Edits to a nanobody modelled against a DUF1841 family protein

The target was a DUF1841 family protein from Betaproteobacteria, or possibly one domain of it.

Target sequence: MKEYNPESAPEPESWLELDEQERLLLVERYHRLERIKLPNLTMHALFHTIVENQIASNLEPVVGAVERLMKEGLSRHDAVHAVGSVVAEHLFELLKNKPDDDAATTQARYNAAVERLNATSWRGGQR

Starting nanobody, numbered sequentially along the chain: QVQLQESGGGLVQAGGSLRLSCAASGNIYSNFFMGWYRQAPGKEREFVAAILNKGPLKYADSVKGRFTISRDNAKNTVYLQMNSLKPEDTAVYYCASILNGYWGQGTQVTVSS

Every structure and binding outcome described here came from computation, and none from measurement.

1. With Y29F, binding to the target would probably have been unaffected, and the starting design remained the template. In CDR1, Y29 lay against target Q54, S57 and L59 and made a backbone hydrogen bond to target N53. Phenylalanine kept all of these contacts. It differs from tyrosine only by a hydroxyl, which therefore seemed to contribute little here.

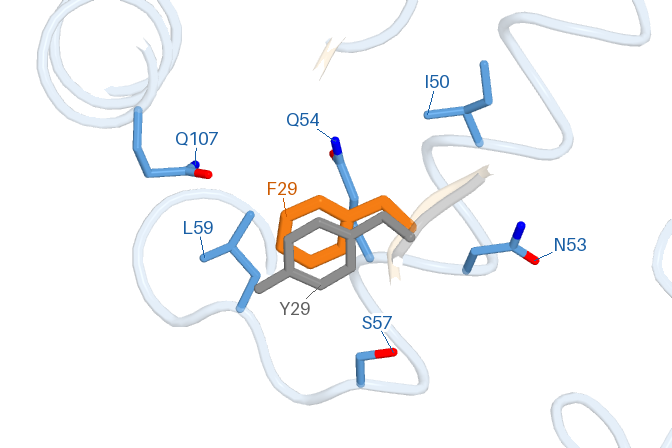
Y29F beside target N53, Q54, S57 and L59, with the old side chain in gray, the new one in orange and target residues in blue. Each close-up shows one of several predicted models, with close polar atoms joined by dashes; a bond that most other predictions lack is treated as absent in the text.

2. After K58T, the complex was predicted to form far less readily, and the edit was dropped. K58, in CDR2, had only grazed target L95, yet the mutant could not be placed reliably on the target. Threonine is shorter than lysine, uncharged and branched near the backbone, but the loss of so faint a contact did not explain so large a change.

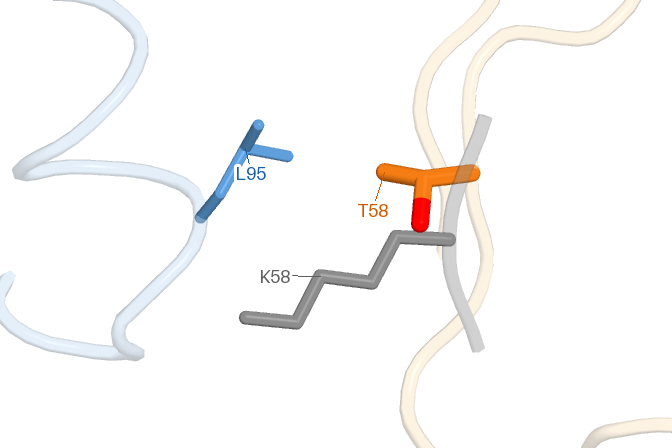
K58T shown with target L95.

3. The computed effect of I98W with Y102W was strongly unfavorable, and the template stood. In CDR3, I98 had rested against target L94 and Y102 against target A103. With tryptophan at both positions, no dependable binding arrangement emerged. The larger rings may have crowded these close nonpolar contacts, although the pairing left open which edit was responsible.

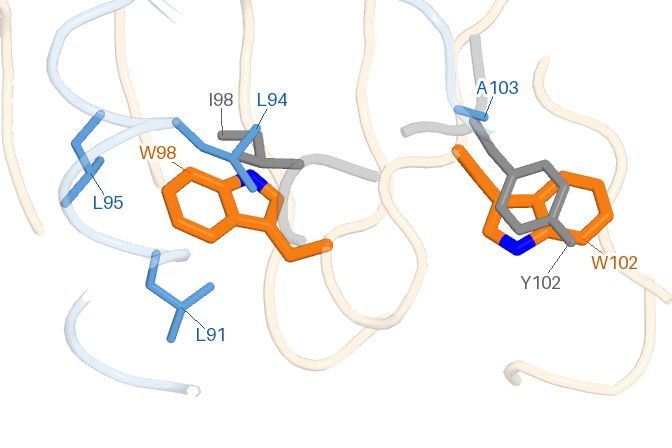
I98W and Y102W with target L91, L94, L95 and A103.

4. S30R with L52R tended to leave predicted binding alone, and neither edit was kept. S30, in CDR1, had hydrogen-bonded to target E20 and touched target I50, whereas R30 found no lasting partner. In CDR2, R52 brushed target M43 and L46 as the leucine had, and also reached T42. Binder Y29 lost its hold on target N53, Q54 and L59. Meanwhile binder K58 settled against target L95, binder L99 against target H90, and binder G101 formed a hydrogen bond with target A103, backbone to backbone. These gains may have offset the losses around CDR1.

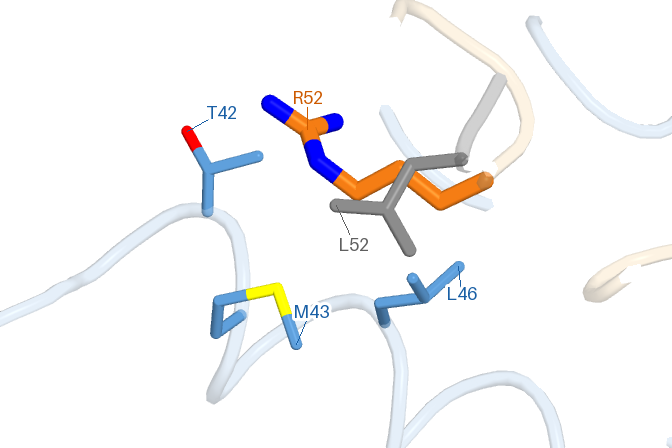
L52R with target T42, M43 and L46.

5. Modelled binding with F32R worsened sharply, so the template was unchanged. The ring of F32, in CDR1, had nestled among target E20, L24, L46, T49 and I50, and the arginine mutant had no credible position on the target. Although arginine could in principle pair with E20, most of this helical patch was uncharged and much of it hydrophobic. A flexible, charged chain was probably a poor substitute for a flat nonpolar ring.

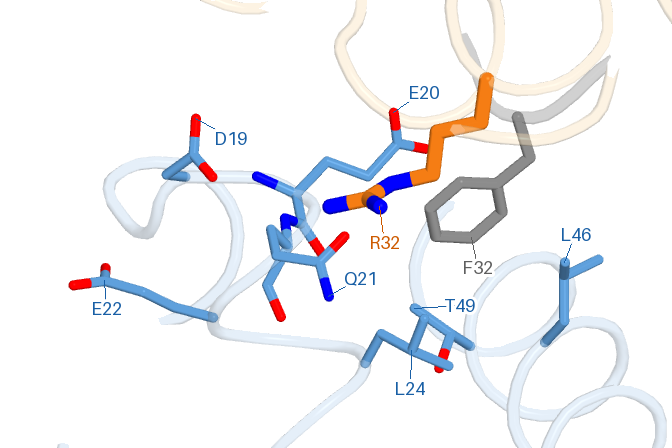
F32R laid onto the template's pose, with target E20, L24, L46 and T49.

6. The mutant carrying F32L and G101D showed much poorer predicted binding and was set aside. The model could not settle on a complex. Leucine preserved the hydrophobicity of F32 but offered less surface to the patch around target L24, L46 and I50. G101, in CDR3, had sat lightly against target D102, A103 and T106, so aspartate would have put a negative charge near that of D102. Either edit could have caused the decline.

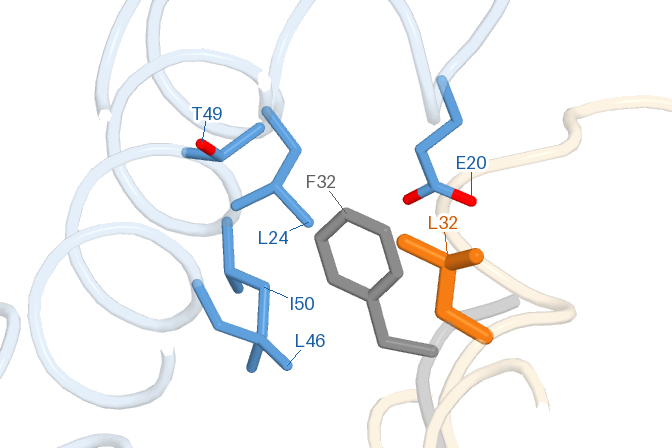
F32L laid onto the template's pose, with target E20, L24, L46, T49 and I50.

7. Had N53L and I98F been adopted, binding would probably have been severely compromised, and they were not retained. Binder N53, in CDR2, had hydrogen-bonded to target Q21, which a leucine side chain cannot do. Phenylalanine at 98 again put an aromatic ring where isoleucine had met target L94. No trustworthy complex was obtained, so the lost polar group and the added bulk both remained possible causes.

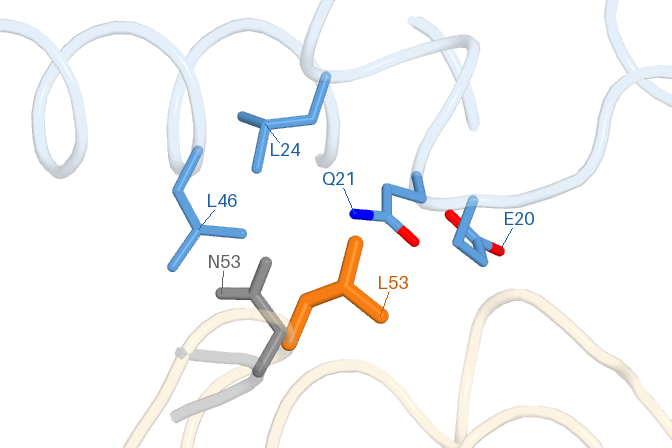
N53L with target E20, Q21, L24 and L46.

8. Once the binder underwent F33L and N100D, its complex was expected to form much less readily, and the template was kept. F33, in CDR1, had pressed against the hydrophobic target residues L46, F47, I50 and L91. N100, in CDR3, had only skimmed target A103, T106 and Q107. The edits reshaped the first contact and added a charge at the second, but with the mutant's placement uncertain, their effects could not be separated.

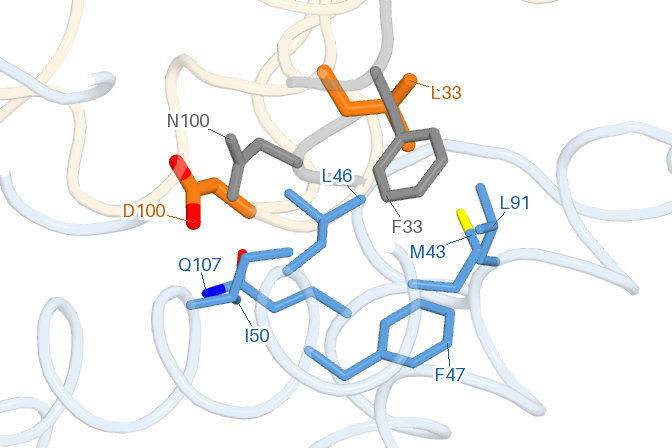
F33L and N100D with target L46, F47, I50, L91 and Q107.

9. The predicted effect of N100E was favorable, and this mutant became the template. Where asparagine had made only glancing contacts, E100 formed a backbone hydrogen bond to target Q107. In CDR2, binder N53 also came to rest against target L46, and binder K54 against target Q21. Because the new bond involved backbone and no salt bridge appeared, the longer side chain may have helped by seating the loop differently.

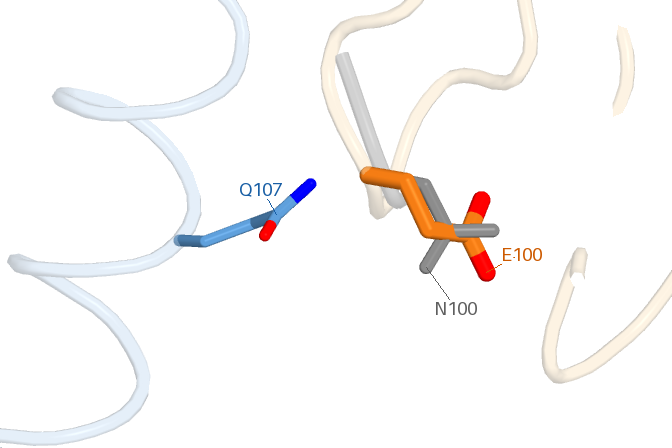
N100E beside target Q107.

10. S30D with F32Y tended to worsen computed binding greatly, and both edits were discarded. D30 hydrogen-bonded to target N53, but it brought a negative charge up against target E20, the serine's former partner. Y32 hydrogen-bonded to E20 and kept target L46 and I50, while losing L24 and T49. Binder Y29, N31 and N53 all lost their hydrogen bonds to the target. Gains elsewhere, including a salt bridge from binder K54 to target E28, did not compensate. Charge repulsion and an ill-fitting hydroxyl were both plausible causes.

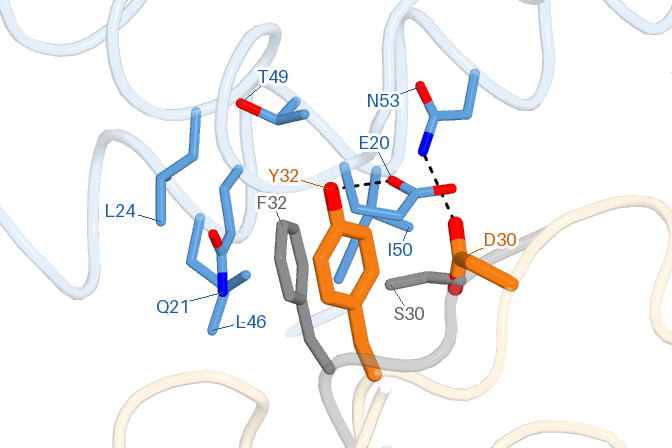
F32Y and S30D with target E20, L24, L46, T49, I50 and N53.

11. Predicted binding with N31L and K54N fell steeply, and the template stayed in place. N31, in CDR1, had made a backbone hydrogen bond to target E20, whereas L31 made no consistent contact. N54 gave up the lysine's contact with target Q21 and merely brushed T42. Binder S30 also lost its bond to target E20, binder F32 parted from target L24, and binder N53 from target L46. The pattern suggested that CDR1 had slipped from its seat around E20.

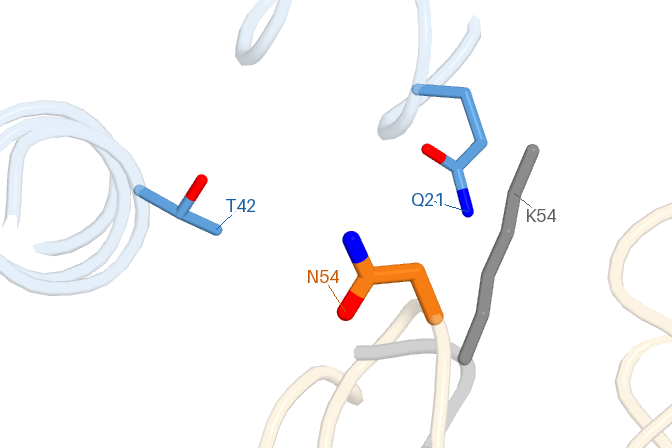
K54N with target Q21 and T42.

12. The F32I and K54V mutant showed far weaker modelled binding and was not carried forward. I32 still met target E20, L46, T49 and I50 but no longer reached L24. V54 left target Q21 and only grazed L24. Binder Y29 lost target Q54 and L59, and the bond from binder S30 to target E20 disappeared. A smaller, branched residue at 32 may have supported CDR1 less well than the ring, though the valine could also have contributed.

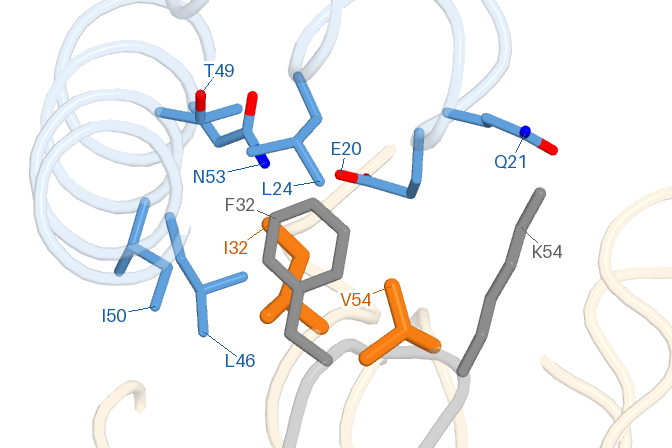
F32I and K54V with target E20, Q21, L24, L46, T49 and I50.

13. With N31R and L52I, binding would probably have been improved, and this mutant became the next template. R31 kept the backbone hydrogen bond to target E20, and I52 lay against target M43 and L46 just as leucine had in the preceding template. The contacts thus did not account for the gain. A positive charge near E20 or a snugger hydrophobic fit might have helped, but neither edit was tested alone.

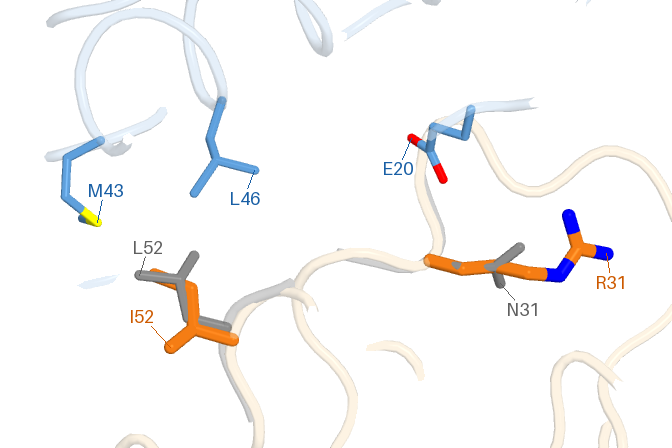
L52I and N31R with target E20, M43 and L46.

14. After K54N alone, the complex was predicted to form about as readily, so the template kept its lysine. The contact with target Q21 faded to a light touch, which suggested that the long, charged side chain was dispensable. It also pointed to N31L as the likelier source of the decline in mutant 11, although the template had changed in between.

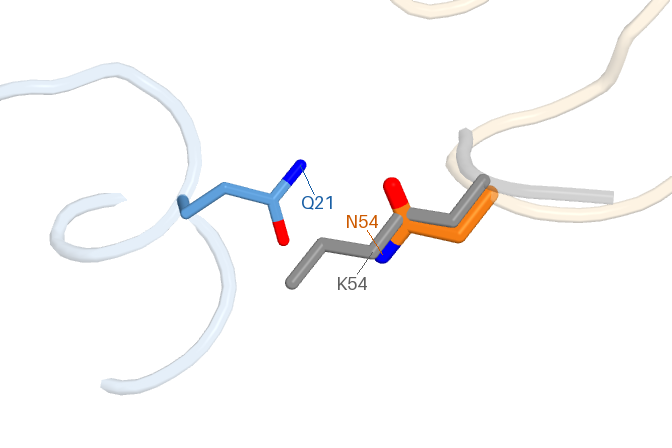
K54N beside target Q21.

15. The computed effect of F33A with G55I was favorable, and both edits entered the template. F33 had lain against target F47, I50 and L91, whereas alanine only just reached L91. In CDR2, G55 had lacked a regular partner, and isoleucine there lightly met target T42, M43 and L46. New contacts joined binder A50 to target L95, binder I52 to target F47, and binder L57 to target L91. Removing the ring may have let CDR2 close onto this hydrophobic surface, but the credit could not be divided between the edits.

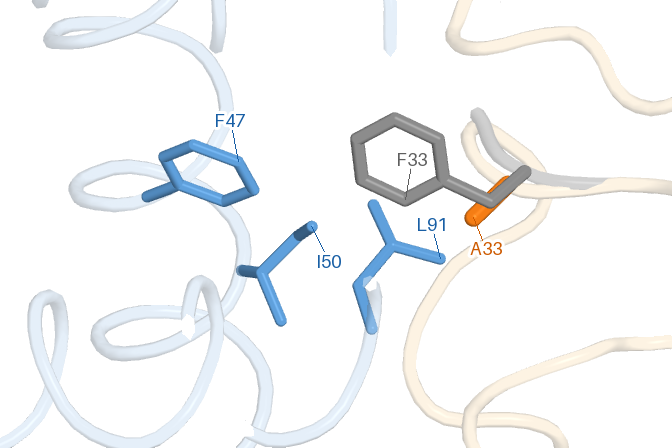
F33A with target F47, I50 and L91.

16. F32L with A50L tended to weaken predicted binding markedly, and the template was retained. L32 kept target E20, T49 and I50 but lost L24 and L46. In CDR2, L50 added target L91 to the alanine's contact with L95. However, binder I52 came away from target M43 and F47, and binder Y29 lost its bond to target N53. The leucine at 32 may have underfilled its site, while the one at 50 may have held CDR2 off the surface.

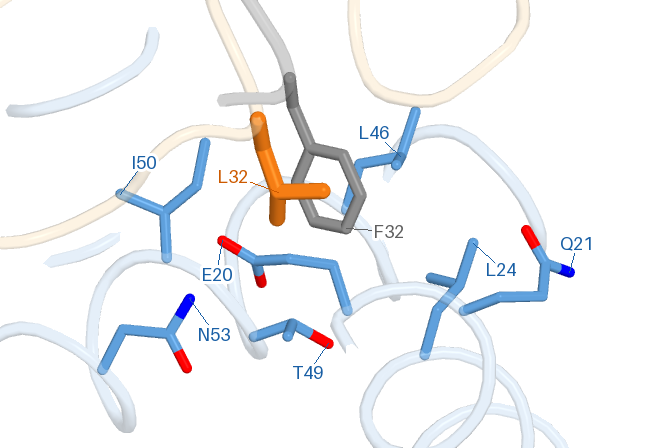
F32L with target E20, L24, L46, T49 and I50.

17. Modelled binding with I98M and L99Y worsened greatly, and neither edit was taken up. M98 stayed against target L91 and L94 but lost L95. Y99 kept target I50, V87 and L91 and the backbone hydrogen bond to H90, but no longer nestled against that histidine. Binder S30 also parted from target I50, and binder A50 from target L95. The branched aliphatic pair in CDR3 apparently fitted these helices better than the flexible methionine and bulky tyrosine together.

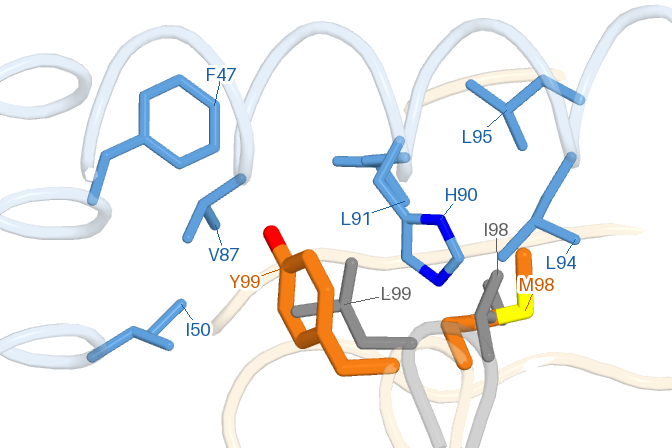
L99Y and I98M with target I50, V87, H90, L91, L94 and L95.

The best design overall was mutant 15, which carried N31R, F33A, L52I, G55I and N100E. Its predicted binding was far better than that of the starting nanobody, and its interface was modelled with confidence.

Final sequence: QVQLQESGGGLVQAGGSLRLSCAASGNIYSRFAMGWYRQAPGKEREFVAAIINKIPLKYADSVKGRFTISRDNAKNTVYLQMNSLKPEDTAVYYCASILEGYWGQGTQVTVSS

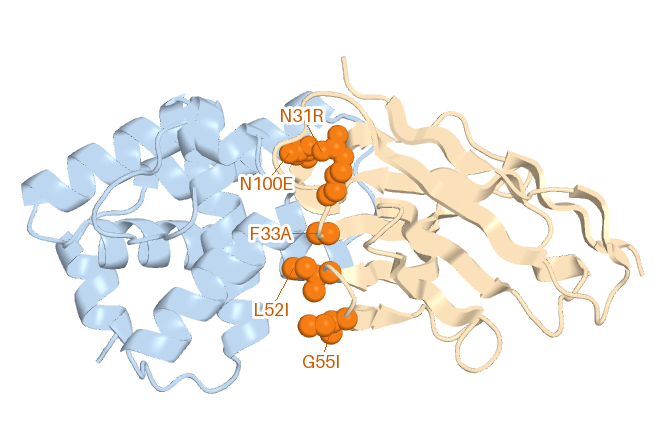
The whole final complex, with the target in pale blue, the binder in pale orange and the side chains that differ from the start as orange spheres.

Taken together, the predictions favored a binder that covered the target's hydrophobic helices with closely fitting nonpolar side chains. Phenylalanine was preferred at binder position 32, against target L24, L46, T49 and I50. Every mutant that replaced it fared far worse, although only arginine was tested alone. Branched aliphatic residues suited binder positions 52, 57, 98 and 99, which between them covered target M43, F47, V87, L91, L94 and L95. Alanine at 33, paired with isoleucine at 55, was favored over the original ring and glycine.

Around this core, the favored design made hydrogen bonds from binder S30 and R31 to target E20, binder N53 to target Q21, binder K58 to the backbone of target L95, and binder E100 and Y102 to target Q107. Its framework added salt bridges from E44 and R45 to target K98 and D101, respectively, though these positions were never varied. Position 29 accepted either tyrosine or phenylalanine, and position 54 either lysine or asparagine.

The predictions argued most directly against arginine at 32 and threonine at 58. With less certainty, because the edits came in pairs, they also disfavored an acid at 30 or 101 near the target's own acids, leucine at 31, 33, 50 or 53, aspartate at 100, and aromatic bulk at 98 or 99.